User: A lone lysine sits among the hydrophobic side chains of a helical site on my target, a plasmid stabilization protein from Flavobacteriaceae. How does my nanobody meet it?

Target sequence: MVREIIWTNNAEADLNFCFSEFLEHCESLDVTKRIFIEIYNSVSILATNAEIYKLDLLKKNNKGNIRFFEKHSYRISYLIDTKFVYILRIRPSRKEPLEF

Starting nanobody: QVQLQESGGGLVQAGGSLRLSCTTSGRIFSKDDLSWFRQAPGEEREFVGAILWIGSFTYYADSVKGRFTISRDNAKNTFYLQMNSLKTEDTAVYYCAAAHYDRSPKDPSSMDYWGQGTQVTVSS

The two are predicted to dock like this:
């Protein structure tokens, strides 16, 4: 079974915001591009293997369809549907997960 | 083969605005970044800004941030450089260039394709 990956407007906005913030701190466009292209490409496995990552336990009504993973110290959350995987949010990882 | 052609250059007074266009005569590669460069007489080509394939993210040299805006119209195979609040130091030949996304958009030596250039002259 193969699902189509859909980037939500919020996830696209998050990606652009995180890119700009990382670039401002890192001050290297080449490093920033590599990291964020790798983050963008990291969702491709979800088309065939959507259930390999952790449940988002901060969701009270999560029926096992909202999950997350981390890449380059960013947390990517996604929603599993019958035919689709929706990329929901991208945020810097925190050492204190209670803020998510 | 991809060819790039700039247009829209000309003479403008300081404080004015000008919009440059970069049109391709061939197929736009789906994973290419577009960069704008400029070159004043006796100087090396200077990075102005880029629009990246990923997320259509735009990035600018400090000297033009807040004054210049890059955009694209994929239906017309055209990219734009909107230049506002022009200064005499913006006088240069402006070039569009393209390269595969895994190369540096700021480095002229990384570009696969160049346009012929369009002159922008800003008078006091």
């Amino acid at each position: 079974m193969v699902r189509e990956i859909i980037w939500t407007n919020n996830a696209e906005a998050d990606l652009n915001f995180c890119f700009s913030e990382f670039l401002e701190h890192c001050e290297s466009l080449d490093v920033t591009k590599r990291i964020f292209i790798e983050i963008y490409n990291s969702v491709s496995i979800l088309a065939t293997n959507a259930e390999i990552y952790k449940l988002d336990l901060l969701k009270k009504n999560n029926k096992g369809n909202i999950r997350f993973f981390e890449k380059h110290s960013y947390r990517i959350s996604y929603l599993i549907d019958t035919k689709f995987v929706y990329i929901l949010r991208i945020r810097p990882s925190r050492k204190e997960p209670l803020e998510f | 083969q991809v060819q790039l052609q700039e247009s829209g250059g000309g003479l403008v007074q300081a404080g004015g605005s000008l919009r440059l266009s970069c049109t391709t005569s061939g197929r736009i590669f789906s994973k290419d970044d577009l960069s704008w460069f400029r070159q004043a007489p006796g100087e090396e080509r200077e990075f102005v800004g880029a629009i990246l394939w990923i997320g259509s993210f735009t990035y600018y040299a400090d000297s033009v941030k807040g004054r210049f805006t890059i955009s694209r119209d994929n239906a017309k195979n055209t990219f734009y450089l909107q230049m506002n609040s022009l200064k005499t130091e913006d006088t240069a030949v402006y070039y569009c260039a393209a390269a595969h996304y895994d190369r540096s958009p700021k480095d002229p030596s990384s570009m696969d394709y160049w346009g012929q250039g369009t002159q922008v002259t800003v008078s006091s």

Expert: Every structure and outcome here is a computed prediction, with no experimental measurement behind it. Numbering runs sequentially along each chain, without an antibody scheme.

That lysine, target Lys33, forms a salt bridge with binder Asp33 in CDR1 and backbone hydrogen bonds with binder Tyr101 and Arg103 in CDR3. The binder's CDR2 sets Leu52, Ile54, Phe57 and Tyr59 against a surface formed by target Phe19, Leu23, Leu29, Ile37 and Tyr40. This design is our reference until an edit improves on it.

User: What happens in CDR3 with Arg103 to Asn and Ser104 to Thr?

Expert: The pair is predicted to be neutral, so the reference stays. Asn103 only grazes target Lys33, without the backbone hydrogen bond, and Thr104 loses serine's faint contact with target Asp30. Neither contact appears essential here.

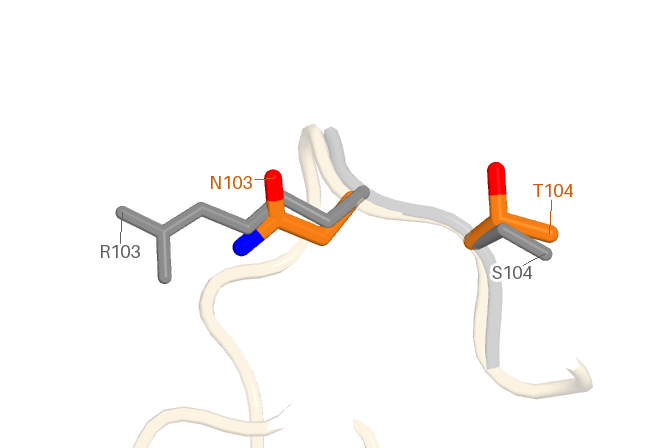
Arg103 to Asn and Ser104 to Thr, with the old binder overlaid on the new pose, old side chains gray and new ones orange; target residues, blue when drawn, are too distant to appear. These views use one predicted model apiece and draw its polar contacts as dashes; some don't hold up in repeat predictions, and the text doesn't count them.

User: And in CDR2, Ile54 to Asp with Gly55 to Ala?

Expert: The calculation disfavors this round, and it is dropped. Ile54 rests on target Ile37 and Tyr40, whereas the edited binder cannot be placed reliably. Burying a carboxylate against hydrophobic residues could be costly, but this round does not separate the edits.

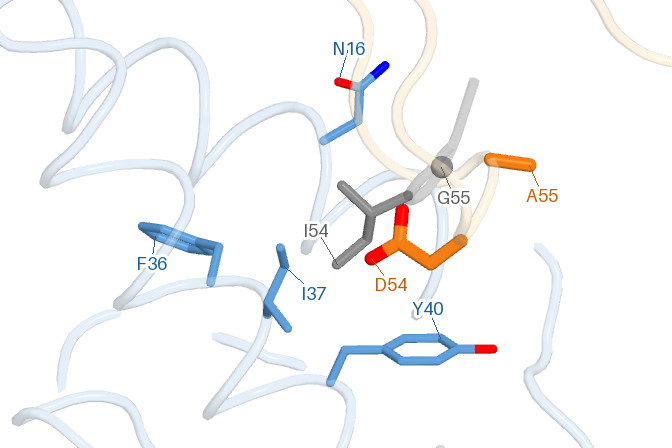
Ile54 to Asp and Gly55 to Ala, with target Asn16, Phe36, Ile37 and Tyr40.

User: What about Leu52 to Ile in the same loop?

Expert: It is predicted to be neutral, and leucine stays. Leu52 lies against target Phe19 and Lys33, while its isomer merely brushes Phe19 and Leu29. The contacts do not explain why the looser fit is tolerated.

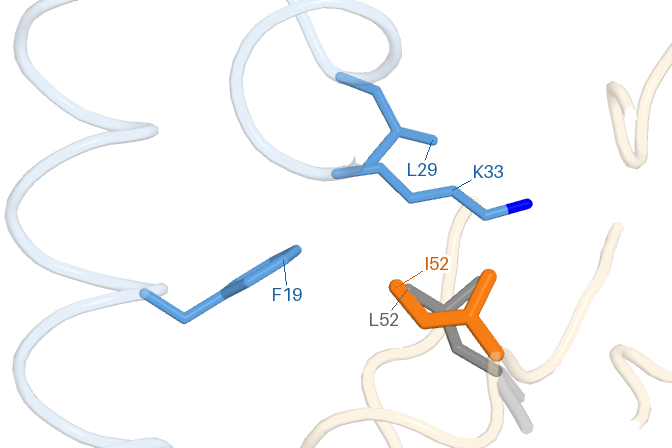
Leu52 to Ile, with target Phe19, Leu29 and Lys33.

User: How about Ile54 to Val together with Phe57 to Tyr?

Expert: This pair is favored by the calculation and becomes the reference. The smaller Val54 keeps target Ile37 and trades Tyr40 for Phe19 and Phe36. Tyr57 retains the ring contact with target Phe19 and adds Leu23 and Leu29. The loop seems to cover the hydrophobic face better, though neither edit can take sole credit.

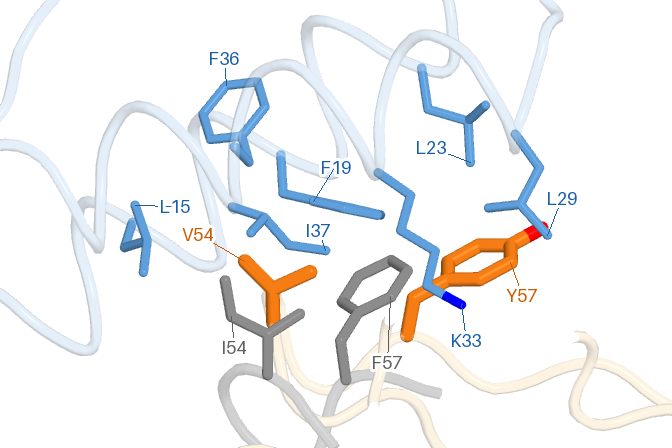
Ile54 to Val and Phe57 to Tyr, with target Phe19, Leu23, Leu29, Phe36 and Ile37.

User: What does Val54 to His do?

Expert: It is predicted to be deleterious, so valine remains. Val54 nestles among target Phe19, Phe36 and Ile37, but histidine yields no dependable binding arrangement. A larger, polar ring probably suits that nonpolar patch poorly.

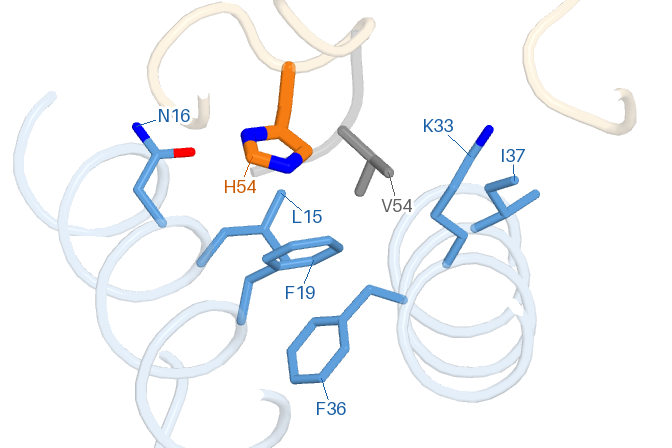
Val54 to His, with target Phe19, Lys33, Phe36 and Ile37.

User: And Pro105 to Gln, in CDR3?

Expert: The calculation has no real preference, and the reference keeps proline. Pro105 now only skims target Lys33, and glutamine makes similarly light contact with Lys33 and Leu29, so little seems to be at stake.

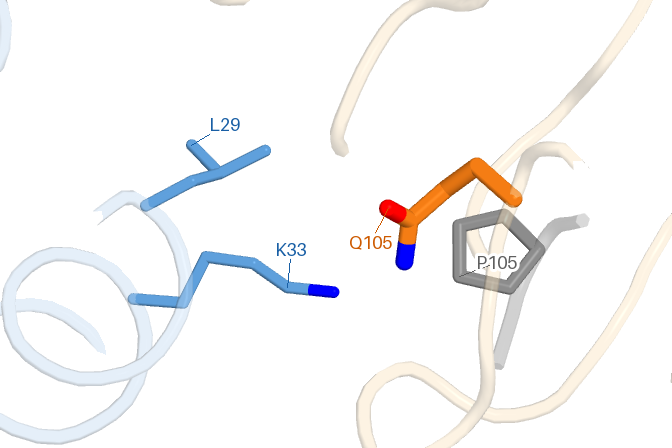
Pro105 to Gln, with target Leu29 and Lys33.

User: What comes of Gly55 to Leu, in CDR2?

Expert: It is strongly favored by the calculation and is carried forward. Glycine hardly reaches target Asn16 and Phe19, whereas leucine presses against Leu15, Asn16 and Tyr40, plausibly filling vacant space. Its neighbors adjust too. Binder Tyr57 leaves target Leu23 to binder Tyr59 and gains packing and a hydrogen bond with target Ser20, while binder Val54 loses target Phe19 and Phe36.

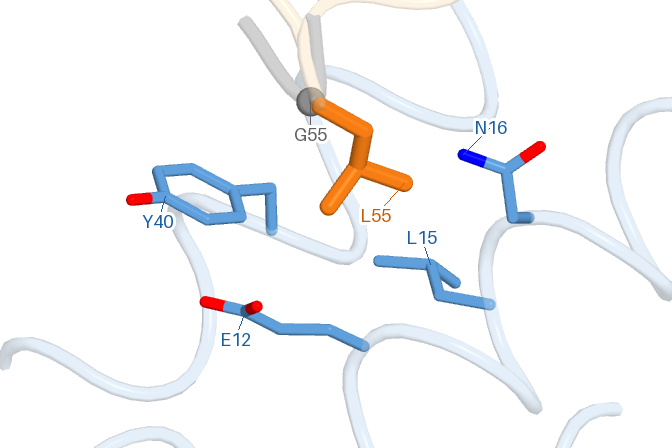
Gly55 to Leu, with the old binder overlaid on the new pose, beside target Glu12, Leu15, Asn16 and Tyr40.

User: And Leu55 to Ala?

Expert: Alanine is predicted to be beneficial, giving a new reference. It keeps target Leu15 and Asn16, exchanges Tyr40 for Phe19, and adds a backbone hydrogen bond to Asn16. Binder Val54 regains target Phe19 and Phe36, and binder Tyr57 regains target Leu23, although hydrogen bonds from binder Tyr57 to target Ser20 and binder Ser104 to target Asp30 disappear.

A methyl group may supply packing that glycine lacks while letting the loop sit closer than leucine does. This also points to Asp54 as the trouble in the earlier pair containing Ala55, though the background differed.

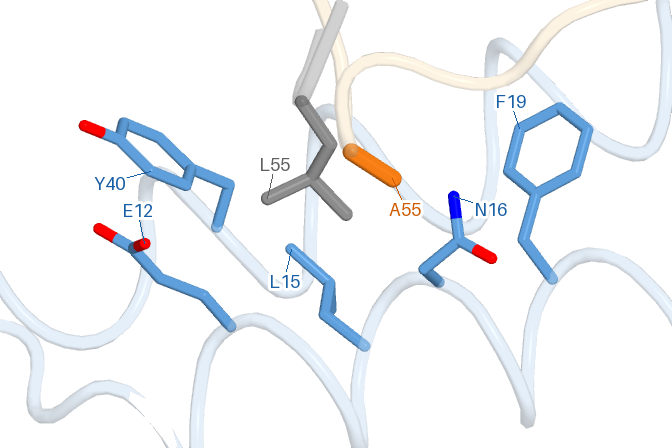
Leu55 to Ala, with target Leu15, Asn16, Phe19 and Tyr40.

User: How does Trp53 to Leu fare?

Expert: The edit is disfavored by the calculation and is not kept. In the reference, this CDR2 tryptophan lies across target Ile37 and Tyr40, while leucine makes no lasting contact. The reach of the broad indole ring probably matters.

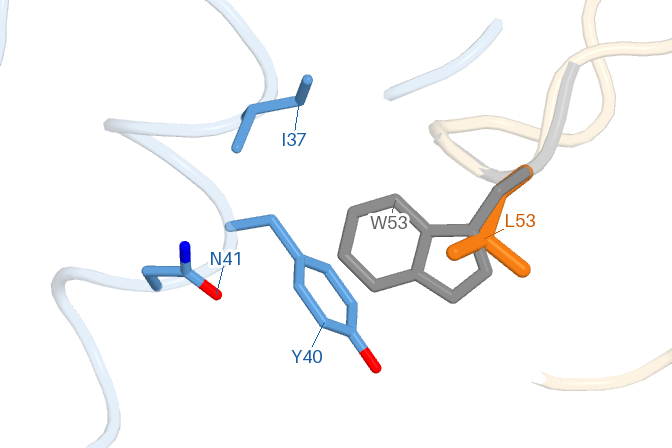
Trp53 to Leu, with target Ile37, Tyr40 and Asn41.

User: What about Thr58 to Pro, also in CDR2?

Expert: The predicted effect is neutral, leaving the reference unchanged. Threonine has no consistent target partner and proline just grazes target Asn16, which suggests a peripheral position.

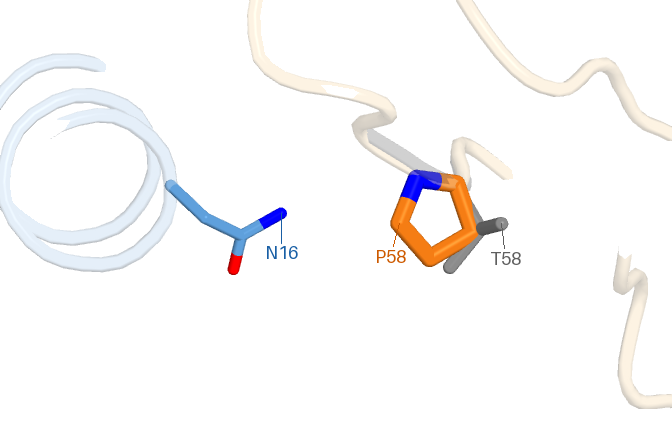
Thr58 to Pro, with target Asn16.

User: What if Tyr59 to Gln is combined with Ser104 to Lys?

Expert: Together they are predicted to be strongly deleterious, and both are discarded. Tyr59 covers target Leu23 and Leu29, but glutamine scarcely reaches Leu29. Lys104 loses serine's light touch on target Asp30, and binder Lys106 comes away from target Leu29. Uncovering those leucines is a plausible cost, with each edit's share unknown.

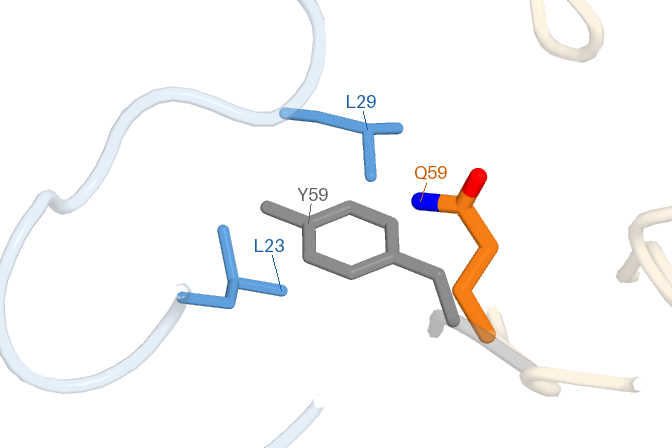
Tyr59 to Gln, with target Leu23 and Leu29.

User: And Tyr57 to Gln with Pro105 to Asn?

Expert: The calculation strongly disfavors the pair, so the reference holds. Tyr57 rests on target Phe19, Ser20 and Leu23; glutamine keeps Phe19 and hydrogen bonds to Asn16 and Ser20, but loses Leu23. Asn105 retains proline's current contact with target Leu29 and adds a hydrogen bond to Lys33, while binder Ala55 loses target Phe19. The new hydrogen bonds apparently cannot repay the lost packing, though either edit could contribute.

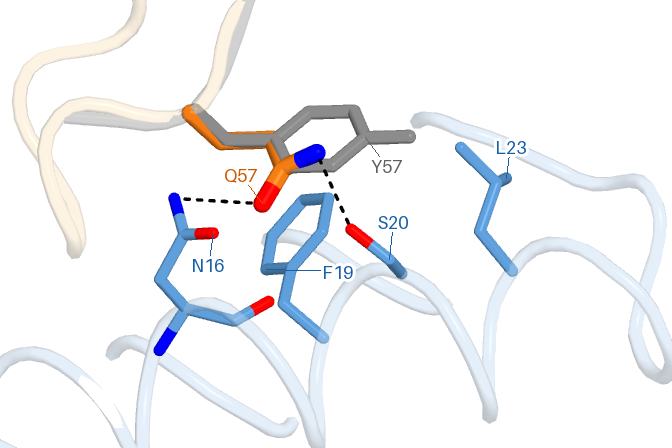
Tyr57 to Gln, with target Asn16, Phe19, Ser20 and Leu23.

User: What is the outcome of Val54 to Met?

Expert: Methionine is predicted to be deleterious, and valine stays. Both contact target Phe19, Phe36 and Ile37, so the differences lie elsewhere. Binder Tyr57 gains target Leu29, and binder Tyr101 gains target Tyr40 and a hydrogen bond to Asn41. However, binder Leu52 loses target Phe19 and Lys33, and binder Trp53 loses target Ile37. The longer side chain may displace its neighbors.

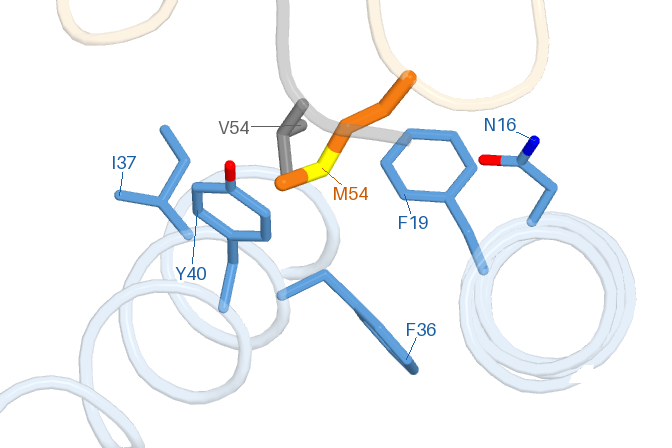
Val54 to Met, with target Phe19, Phe36, Ile37 and Tyr40.

User: How about Ser104 to Arg?

Expert: It is disfavored by the calculation and set aside. Serine's faint contact with target Asp30 goes, and arginine forms no salt bridge in its place. Binder Tyr59 also loses target Leu23, and binder Lys106 loses target Leu29. Since threonine gave up the same Asp30 contact in a neutral round, disturbance from a long, positive side chain is the likelier cause.

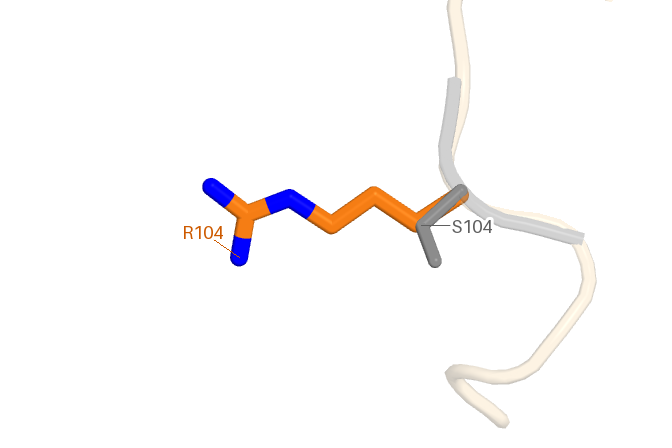
Ser104 to Arg, with the old binder overlaid on the new pose and no target residue near enough to draw.

User: What about Tyr57 to Leu with Tyr101 to Phe?

Expert: This round is predicted to be strongly deleterious and is not carried forward. In the reference, Tyr57 covers target Phe19, Ser20 and Leu23, while binder Tyr101 has its backbone bond to target Lys33 and leans on Ile37. The variant has no trustworthy pose, so contacts cannot apportion the loss.

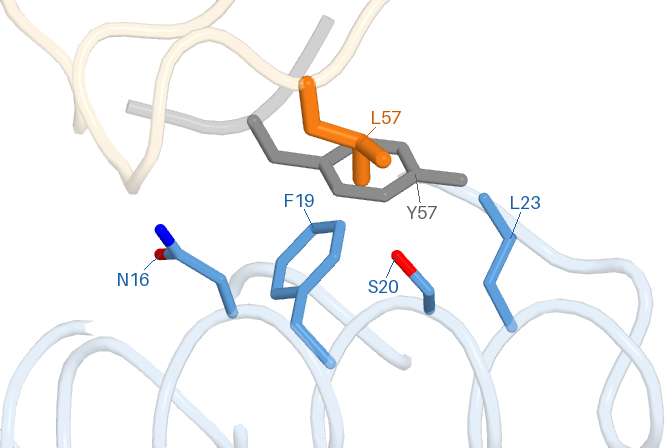
Tyr57 to Leu, with target Asn16, Phe19, Ser20 and Leu23.

User: And Leu52 to Ile with Tyr57 to Leu?

Expert: The calculation disfavors this combination, and the reference stands. Ile52 keeps target Phe19 and Lys33 and adds Leu29, and binder Val54 gains target Tyr40. Leu57 holds target Phe19 and Ser20 but misses Leu23. Because Ile52 alone was neutral in an earlier background, losing the tyrosine is the more probable cause.

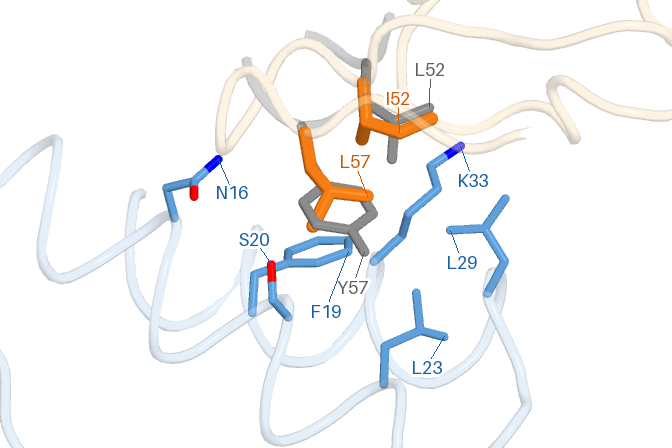
Tyr57 to Leu and Leu52 to Ile, with target Phe19, Ser20, Leu23, Leu29 and Lys33.

User: Which design is best overall, and what does this target want?

Expert: The best carries Ile54 to Val, Gly55 to Ala and Phe57 to Tyr, all in CDR2. The calculation strongly favors it over the start, with moderate confidence in the interface.

Final nanobody: QVQLQESGGGLVQAGGSLRLSCTTSGRIFSKDDLSWFRQAPGEEREFVGAILWVASYTYYADSVKGRFTISRDNAKNTFYLQMNSLKTEDTAVYYCAAAHYDRSPKDPSSMDYWGQGTQVTVSS

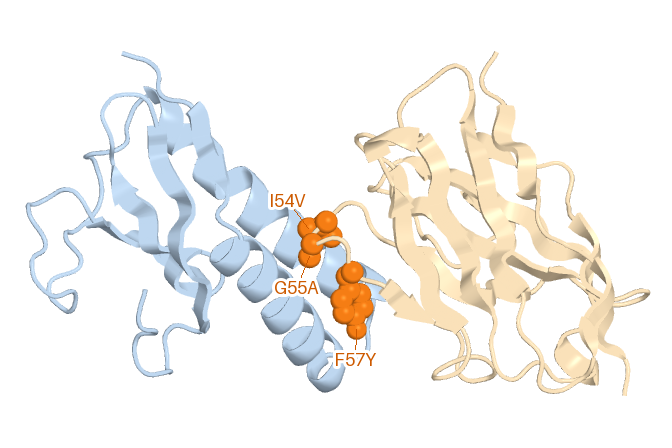
The whole final complex, with the target pale blue, the binder pale orange and side chains that differ from the start as orange spheres.

The predictions favor a CDR2 that fits closely against the hydrophobic surface around target Phe19. On the binder, that means compact nonpolar residues, Val54 and Ala55, flanked by aromatics: Trp53 over target Ile37 and Tyr40, Tyr57 over target Phe19 and Leu23, and Tyr59 over target Leu23 and Leu29. Support for both tyrosines comes from paired edits. Binder position 52 accepts leucine or isoleucine, while binder Asp33 and the backbone bond of Tyr101 hold target Lys33, though neither is tested in isolation.

Binder positions 58, 103 and 105 show some tolerance. The predictions argue against charged, polar or long side chains at 54, a long positive one at 104, and trading aromatic rings for leucine or glutamine, even where new hydrogen bonds appear.